Design review of an antibody Fv against an Oxalobacteraceae copper chaperone

The starting design was an antibody Fv that lay across strands and adjoining loops of its target, a copper chaperone from Oxalobacteraceae.

Target sequence: MQTAVLNIEGMEDVACADKITELLRGIPGVSDAQVSLRDSIASVLLDASRVTPPMLARQLSAAGYPAAAREAAGGCCGGCCGG

Starting design: VH: DVQLQESGPSLVKPSQTLSLTCSVTGDSKSFILWSWIRKFPGNRLEYMGFVLNDGGTNYNPSLKSRISITRDTSKNQYYLDLNSVTTEDTATYYCANGELEYWGQGTLVTVSA VL: DIVLTQSPATLSVTPGNSVSLSCRASQSISKFLHWYQQKSHESPRLLIKYASQLLSGIPSRFSGSGSGTDFTLSINSVETEDFGMYFCQQGYSDPWTFGGGTKLEIK

Predicted starting complex, target first:
Amino acid sequence: MQTAVLNIEGMEDVACADKITELLRGIPGVSDAQVSLRDSIASVLLDASRVTPPMLARQLSAAGYPAAAREAAGGCCGGCCGG
Amino acid sequence: DVQLQESGPSLVKPSQTLSLTCSVTGDSKSFILWSWIRKFPGNRLEYMGFVLNDGGTNYNPSLKSRISITRDTSKNQYYLDLNSVTTEDTATYYCANGELEYWGQGTLVTVSA
Amino acid sequence: DIVLTQSPATLSVTPGNSVSLSCRASQSISKFLHWYQQKSHESPRLLIKYASQLLSGIPSRFSGSGSGTDFTLSINSVETEDFGMYFCQQGYSDPWTFGGGTKLEIK
């Protein structure tokens, strides 16, 4: 499992954040997505053999939410690992 | 709103580890990513890296072997450790949220013998 | 790393006049370009995100434009409180980088 961070243009309100969350969670290979309106980002837990951070950014962009992908290493312990 | 404040030593000797704390107060639950940035003399800004609430990190490659960013979720604090400092690490250090909208006041750290 | 080149380095202006500040990226960064103001002894203040989106509370005399590699911050009718440093920052590719800044000063 790998964590991707996506900076997202056009996430203007809670409704947009909810739509983005649903879109990301529906993509094959995505285990979880946490979206922050205030940081304009999504943190996505993914299976790298099925989907990559650039592929997620392209799908968000195609849905009208231009996005740029970043990677994170480590993390996913305690509550998130147990959840 | 959220408030950020850096704390730590203002003077560090060469070869030592610079350790800073960012304390976050207010409505921090809306944010998931916390950044460190520094400003050198001469107005050059450098993005150092970030930590996610779950502990995931990303570091500027120029600092990768020397930098560590961590978080204590129970205290709403996150920490910067920069190892093996030189005088070139003299800068004002800031913490900020993921969008870089909310910044701490900054703390000047001088590296000098 | 993506290099952001800001010009001019210093811009002297009489209050009431309008100015434009340039930021050029070494490769396309789409609209992932953000503008900050920093006055002496203060932290950077985000003015504009995603090239053209003005943050709440920022005066409407500030505006941004551009996409790809060429970006502009415009200040219509500069006021005395506007003097200080202006930085652009790209949020497209890691590591995030800042421009070298433009100093806006009174003529």
């Amino acid at each position: 499992m790998q964590t991707a961070v996506l900076n997202i243009e056009g996430m203007e309100d809670v409704a947009c954040a909810d739509k983005i969350t649903e879109l990301l969670r529906g993509i094959p290979g995505v285990s979880d997505a946490q979206v922050s309106l205030r940081d304009s980002i999504a943190s996505v837990l993914l299976d790298a053999s099925r989907v990559t951070p650039p592929m997620l950014a392209r799908q968000l962009s195609a849905a009208g939410y231009p996005a740029a992908a970043r990677e994170a290493a480590g993390g996913c312990c305690g509550g998130c690992c147990g959840g | 709103d959220v408030q950020l404040q850096e704390s730590g030593p203002s003077l560090v000797k060469p070869s030592q580890t610079l350790s800073l704390t960012c304390s976050v107060t207010g409505d921090s639950k809306s944010f998931i990513l916390w950044s460190w940035i520094r400003k050198f003399p001469g107005n050059r800004l450098e993005y150092m890296g970030f930590v996610l609430n779950d502990g995931g990190t990303n570091y500027n490659p120029s600092l990768k072997s020397r930098i560590s960013i961590t978080r204590d979720t129970s205290k709403n604090q996150y920490y910067l450790d920069l190892n093996s400092v030189t005088t070139e690490d003299t800068a004002t250090y800031y913490c900020a949220n993921g969008e870089l909208e909310y910044w701490g006041q900054g703390t000047l750290v001088t590296v000098s013998a | 790393d993506i290099v952001l080149t800001q010009s001019p380095a210093t811009l002297s202006v009489t209050p009431g006049n309008s100015v434009s500040l340039s930021c050029r990226a070494s490769q396309s960064i789409s609209k992932f370009l953000h503008w900050y103001q920093q006055k002496s002894h203060e932290s950077p203040r985000l003015l504009i995100k995603y090239a053209s989106q003005l943050l709440s509370g920022i005066p409407s005399r500030f505006s941004g434009s551009g996409s790809g590699t060429d970006f502009t911050l415009s200040i219509n009718s500069v006021e005395t409180e506007d003097f200080g440093m202006y930085f652009c920052q790209q949020g497209y590719s890691d590591p995030w980088t800042f421009g070298g800044g433009t100093k806006l000063e009174i003529k």

All structures and binding outcomes here were computed, not measured. Numbering is sequential along each chain; binder residues are marked VH or VL, and unmarked residues belong to the target.

VH CDR1 and CDR3 gathered around the target loop bearing Arg38 and Asp39, making several hydrogen bonds to Asp39. VH Ile32 and VH Leu33 covered Ile41, while VH Phe50 and VH Leu52 met Val5. VL Phe32 rested against Asn7 and Pro66 through Ala68, VL Tyr50 lay along Ile8 and Glu9, and VL Asp94 formed a salt bridge with Arg70. Each candidate was made from, and compared with, the best design so far, called the parent sequence.

1. Following the replacements VH glycine 56 to alanine and VH asparagine 58 to tyrosine, the Fv was predicted to bind more strongly. VH Gly56 had only grazed Ala72 through Gly75, whereas the alanine's methyl group reached Thr3. VH Tyr58 traded a hydrogen bond to the Glu71 backbone for packing against that residue, which VL Asp94 now also engaged. The added packing may have helped, though neither replacement was tested alone. Both were carried forward.

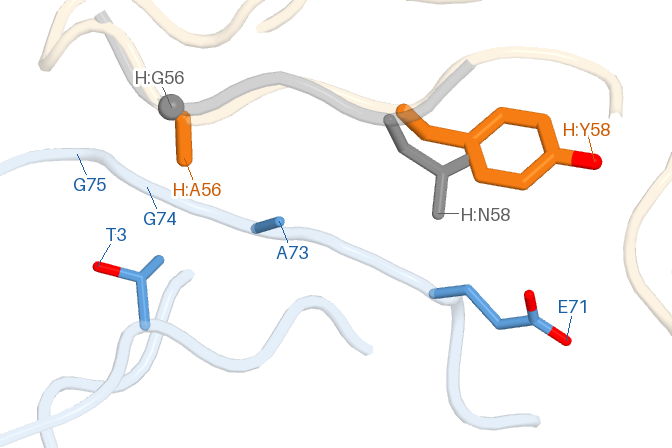
VH glycine 56 to alanine and VH asparagine 58 to tyrosine, old side chains gray and new orange, with target Thr3, Glu71 and Ala73 through Gly75 in blue. Here and below, any dashes link polar atoms that lie close in one sampled model; the text goes by what most predictions agree on, which may be fewer bonds.

2. The candidate with VH lysine 29 to isoleucine and VH leucine 33 to glutamate, set against the parent sequence, was a far weaker binder in the model. VH position 29 made no lasting target contact in either form. VH Glu33 kept the contacts with Asp39 and Ile41 and added a salt bridge to Arg70, but VH Leu52 lost Val5. A carboxylate beside nonpolar Ile41 plausibly cost more than the salt bridge returned.

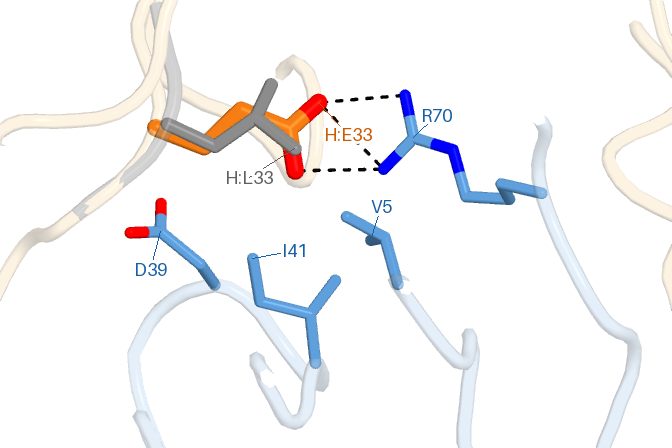
VH leucine 33 to glutamate, with target Val5, Asp39, Ile41 and Arg70.

3. Our model estimated that VH leucine 52 to arginine with VL tyrosine 50 to aspartate greatly diminished binding. No reliable bound structure emerged, leaving the new contacts unknown. In the parent sequence, the leucine touched nonpolar Val5 and the tyrosine lay against acidic Glu9, so either new charge could have been a mismatch.

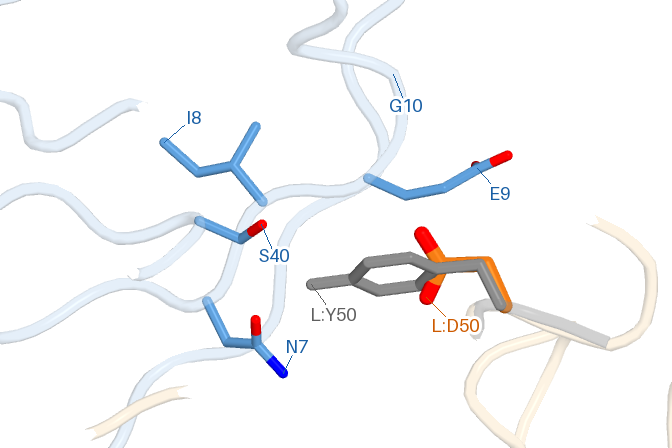
VL tyrosine 50 to aspartate, overlaid on the parent's pose, with target Asn7 through Gly10 and Ser40.

4. Following VL lysine 31 to arginine, predicted binding was stronger. The lysine had hardly reached Glu9, whereas the arginine packed against it and formed a salt bridge. Its longer reach and broad guanidinium group probably suited that carboxylate better. This single replacement joined the parent sequence.

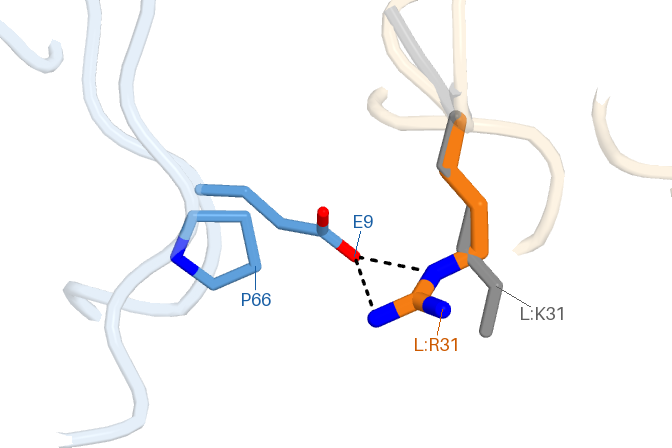
VL lysine 31 to arginine, with target Glu9 and Pro66.

5. The candidate with VH leucine 52 to phenylalanine and VH glycine 98 to alanine was modelled as a much weaker binder than the parent sequence. The leucine had met Val5, and the glycine's backbone had hydrogen-bonded to Asp39. Extra bulk might have crowded either site, but the complex was too uncertain to show it.

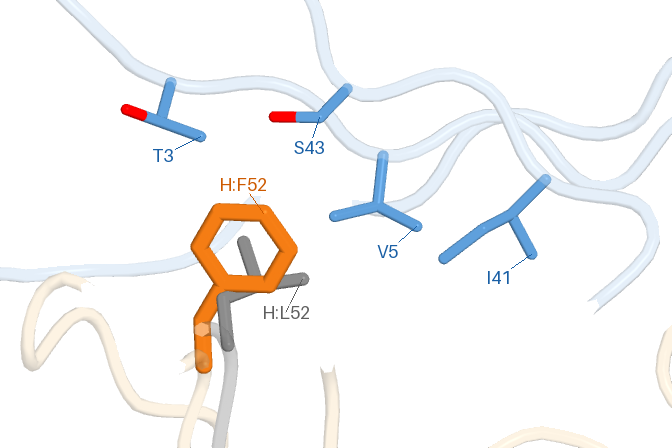
VH leucine 52 to phenylalanine, with target Thr3, Val5, Ile41 and Ser43.

6. Our model estimated that VH glutamate 101 to aspartate with VL tyrosine 50 to lysine sharply reduced binding. Either acid at VH position 101 only skimmed Arg38. VL Lys50 retained the hydrogen bond to the Ile8 backbone and contact with Glu9, but lost the tyrosine's bond to Asn7 and its packing against Ile8 and Ser40. Two VH contacts with Arg38 also disappeared. A positive charge near Glu9 seemed a poor substitute for the ring.

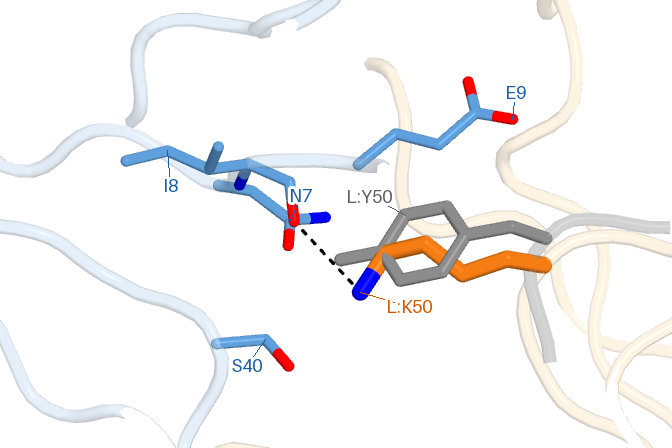
VL tyrosine 50 to lysine, with target Asn7, Ile8, Glu9 and Ser40.

7. Following VH phenylalanine 31 to tyrosine and VL tyrosine 50 to threonine, the Fv was expected to bind more weakly. VH Tyr31 gained a hydrogen bond to Arg38, although VH Asn97 and VH Tyr102 each lost a contact there. VL Thr50 hydrogen-bonded to Glu9 but no longer reached Asn7, Ile8 or Ser40. The lost coverage probably outweighed the new bonds.

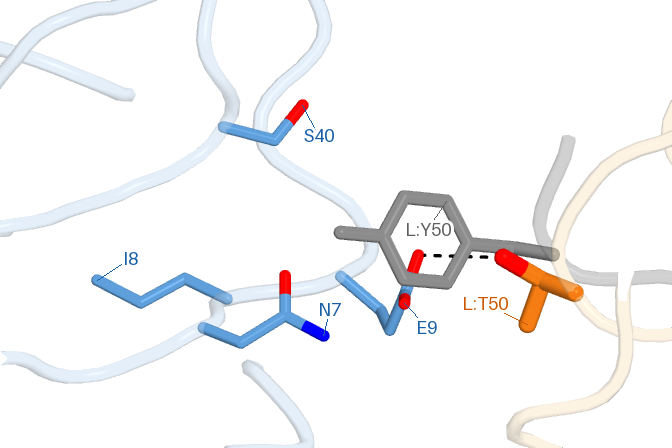
VL tyrosine 50 to threonine, with target Asn7, Ile8, Glu9 and Ser40.

8. The candidate with VH alanine 56 to serine and VH glutamate 99 to asparagine, set against the parent sequence, was a stronger predicted binder. VH Ser56 stayed against Thr3. VH Asn99 preserved the glutamate's contacts with Asp39 and Ser40 and added hydrogen bonds to the backbones of Arg38 and Asp39. A neutral amide may also have relieved repulsion from Asp39, though its effect was not isolated. Both replacements were carried forward.

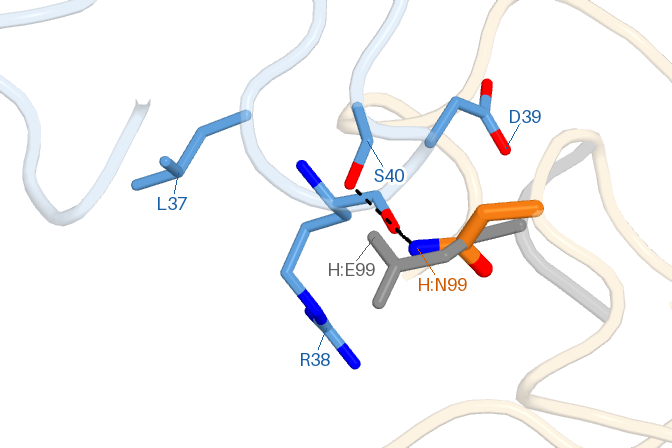
VH glutamate 99 to asparagine, with target Leu37, Arg38, Asp39 and Ser40.

9. Our model estimated that VL tyrosine 92 to isoleucine left binding essentially unchanged. Both side chains merely brushed Ala68 and Ala69, suggesting that the ring had contributed little there. The parent sequence was retained.

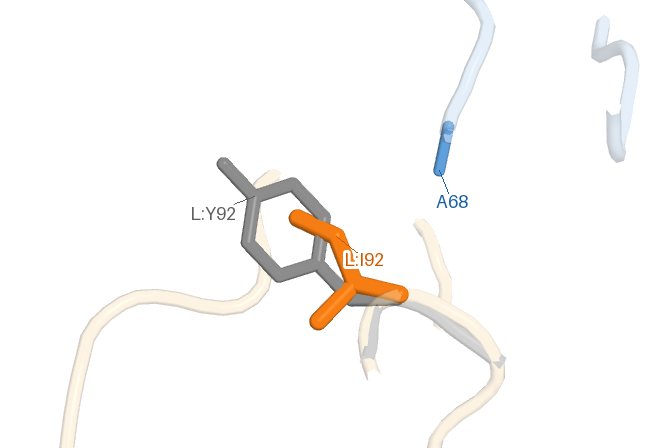
VL tyrosine 92 to isoleucine, with target Ala68.

10. Following VH leucine 52 to phenylalanine and VL tyrosine 50 to phenylalanine, computed binding was far weaker. VH Phe52 lay against Thr3 and Ser43 instead of Val5, giving up a hydrophobic partner for polar ones. VL Phe50 kept the ring's packing but, lacking the hydroxyl, lost the hydrogen bonds to Asn7 and the Ile8 backbone. This candidate alone could not separate the two effects.

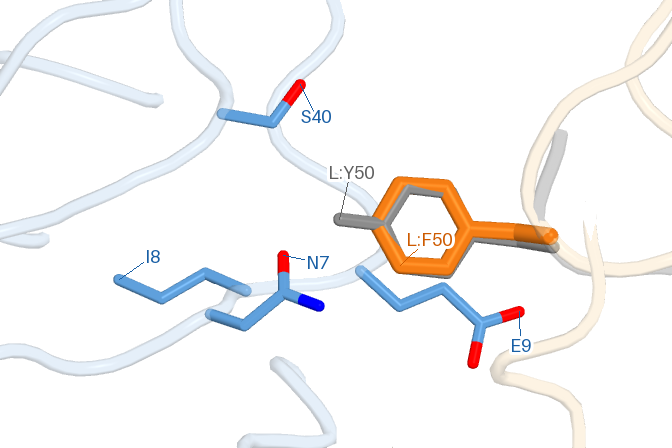
VL tyrosine 50 to phenylalanine, with target Asn7, Ile8, Glu9 and Ser40.

11. The VL tyrosine 50 to tryptophan candidate, set against the parent sequence, was a roughly equivalent binder in the model. The indole covered Asn7, Ile8 and Glu9 without the tyrosine's hydrogen bonds or its Ser40 contact. A large aromatic face could apparently do without those bonds, which cast some suspicion on VH Phe52 in candidate 10. The tyrosine stayed.

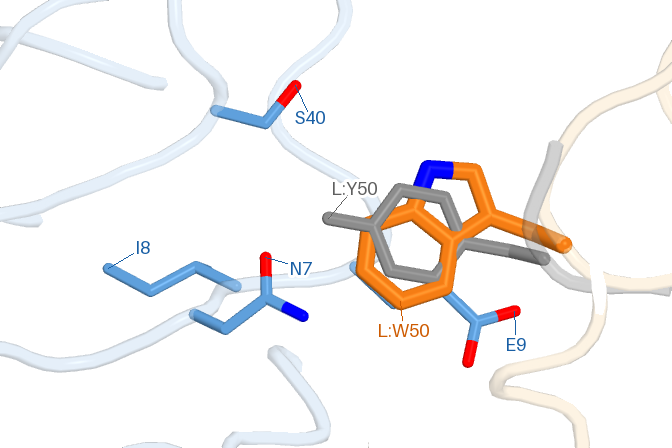
VL tyrosine 50 to tryptophan, with target Asn7, Ile8, Glu9 and Ser40.

12. Our model estimated that VH leucine 52 to serine with VH asparagine 99 to aspartate diminished binding. The small, polar serine lost Val5 and found no stable partner. VH Asp99 still hydrogen-bonded to Ser40, but lost the bonds to the Arg38 and Asp39 backbones and put a negative charge back beside Asp39. Either change could have accounted for the decline.

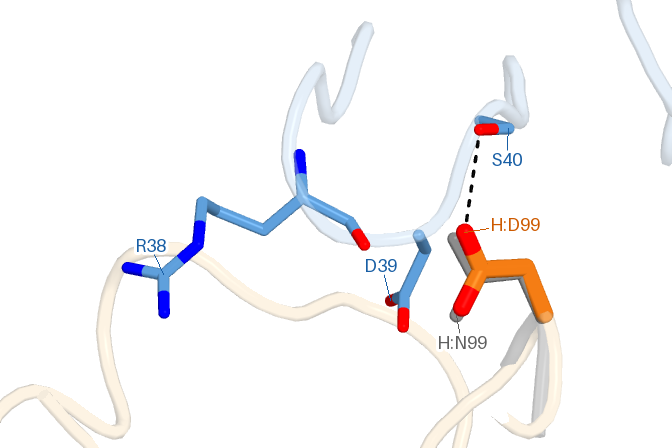
VH asparagine 99 to aspartate, with target Arg38, Asp39 and Ser40.

13. Following VH phenylalanine 50 to arginine and VL tyrosine 92 to asparagine, the Fv was predicted to bind far more weakly. It could not be placed dependably on the target. VH Phe50 had spanned Val5, Arg70 and Ala72, where an arginine would have faced nonpolar groups and a like charge. That seemed the likelier cause, since VL Tyr92 had been peripheral.

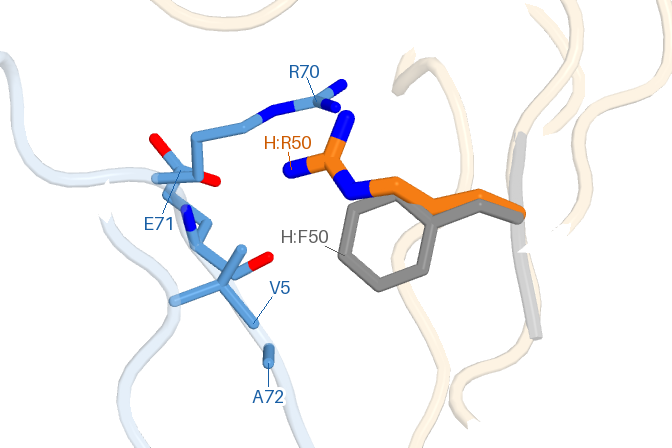
VH phenylalanine 50 to arginine, overlaid on the parent's pose, with target Val5 and Arg70 through Ala72.

14. The candidate with VH leucine 33 to asparagine and VH phenylalanine 50 to leucine was a much weaker predicted binder than the parent sequence. Its binding geometry was unresolved. The original side chains had covered Ile41 and Val5 respectively, so making one polar and the other smaller may have undermined the hydrophobic packing.

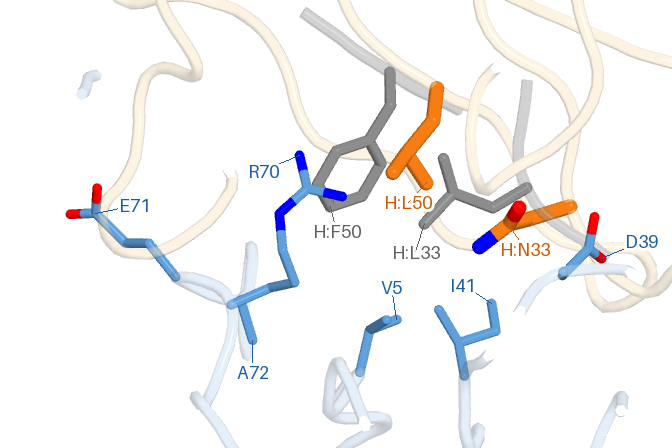
VH leucine 33 to asparagine and VH phenylalanine 50 to leucine, with target Val5, Asp39, Ile41 and Arg70.

15. Our model estimated that VH leucine 33 to proline with VH phenylalanine 50 to proline severely diminished binding. No trustworthy complex was obtained. Proline lacks a backbone amide hydrogen and fits strands poorly, so these replacements may have disturbed the VH Leu33 backbone bond to Asp39 as well as the packing over Ile41 and Val5.

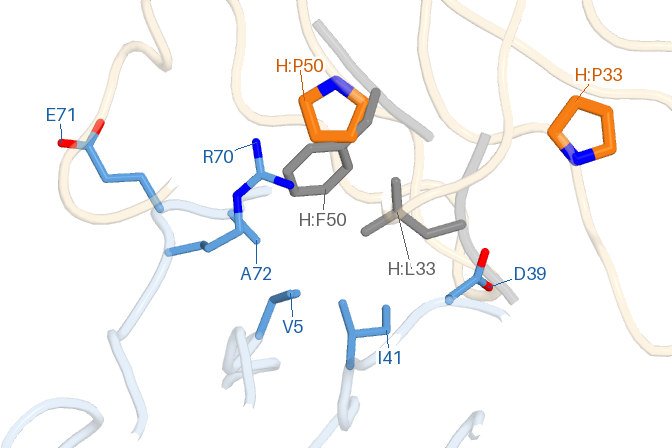
VH leucine 33 and VH phenylalanine 50 to proline, overlaid on the parent's pose, with target Val5, Asp39, Ile41 and Arg70.

16. Following VH aspartate 54 to glutamate and VH glycine 98 to alanine, the Fv was expected to bind about as strongly as before. The longer acid kept the hydrogen bond to Thr3. VH Ala98 kept its backbone bond to Asp39 and added packing against Asp39 and Ile41, while VH Asn97 lost its bond to Arg38 and VL Tyr50 left Ser40. Tolerance of the alanine here pointed to VH Phe52 as the likelier problem in candidate 5. Neither replacement was kept.

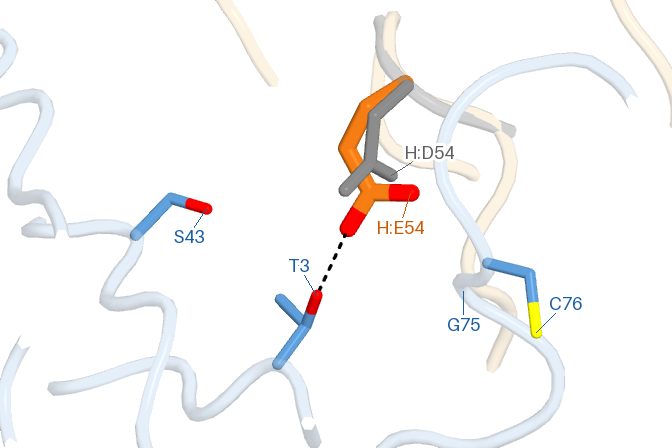
VH aspartate 54 to glutamate, with target Thr3, Ser43, Gly75 and Cys76.

17. The candidate with VL phenylalanine 32 to aspartate and VL aspartate 94 to glutamine was computed to be a far weaker binder than the parent sequence. The model settled on no convincing arrangement. The replacements removed both the ring over Asn7 and Pro66 through Ala68 and the charge paired with Arg70, and either loss might have mattered.

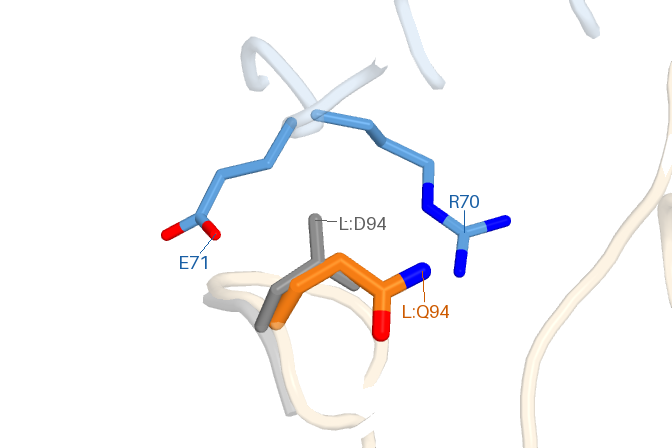
VL aspartate 94 to glutamine, overlaid on the parent's pose, with target Arg70 and Glu71.

18. Our model estimated that VH phenylalanine 50 to valine with VL tyrosine 50 to glutamine greatly reduced binding. The new contacts could not be reliably assigned. Each chain lost an aromatic ring, one over Val5, Arg70 and Ala72 and the other along Asn7 through Glu9, and the smaller side chains probably could not cover those surfaces.

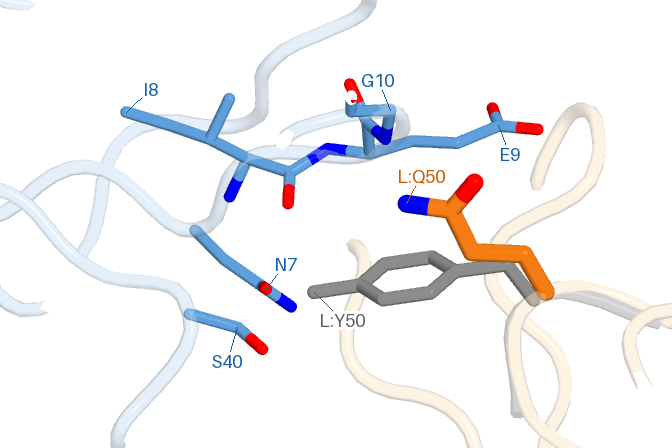
VL tyrosine 50 to glutamine, overlaid on the parent's pose, with target Asn7 through Gly10 and Ser40.

The best design overall was candidate 8: VH: DVQLQESGPSLVKPSQTLSLTCSVTGDSKSFILWSWIRKFPGNRLEYMGFVLNDGSTYYNPSLKSRISITRDTSKNQYYLDLNSVTTEDTATYYCANGNLEYWGQGTLVTVSA VL: DIVLTQSPATLSVTPGNSVSLSCRASQSISRFLHWYQQKSHESPRLLIKYASQLLSGIPSRFSGSGSGTDFTLSINSVETEDFGMYFCQQGYSDPWTFGGGTKLEIK

It differed from the start by VH glycine 56 to serine, VH asparagine 58 to tyrosine, VH glutamate 99 to asparagine and VL lysine 31 to arginine. Its predicted binding was far stronger than the starting design's, and its interface was modelled with confidence.

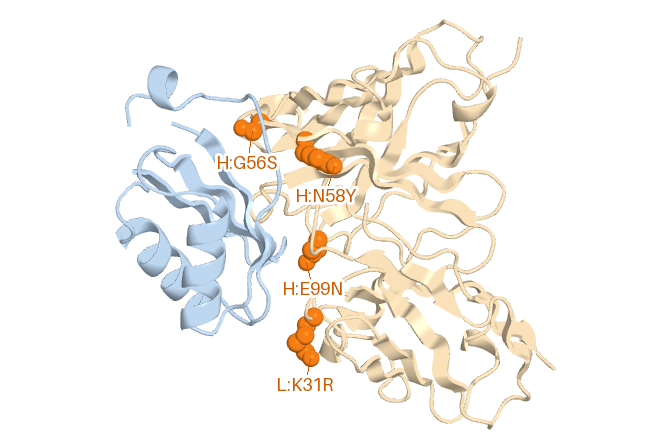
The final complex, with the target pale blue, the binder pale orange and side chains differing from the start as orange spheres.

The predictions favored hydrophobic cover for target Val5 and Ile41, supplied by VH Leu33, VH Phe50 and VH Leu52. Every candidate that altered one of these fared worse, although each carried two replacements. Along Asn7 through Glu9, they favored a large aromatic at VL position 50, either tyrosine or tryptophan, and VL Arg31 paired with Glu9, the only gain traced to a single replacement. The loop from Arg38 to Ser40 appeared best served by backbone hydrogen bonds and a neutral amide at VH position 99. VH Tyr58 against Glu71, the VL Phe32 ring over Pro66 and the VL Asp94 charge opposite Arg70 also looked worth keeping, on evidence from paired changes.

The predictions argued against charged or polar residues over the hydrophobic patch, proline at VH position 33 or 50, phenylalanine at VH position 52, an acid at VH position 99, and nonaromatic side chains at position 50 of either chain.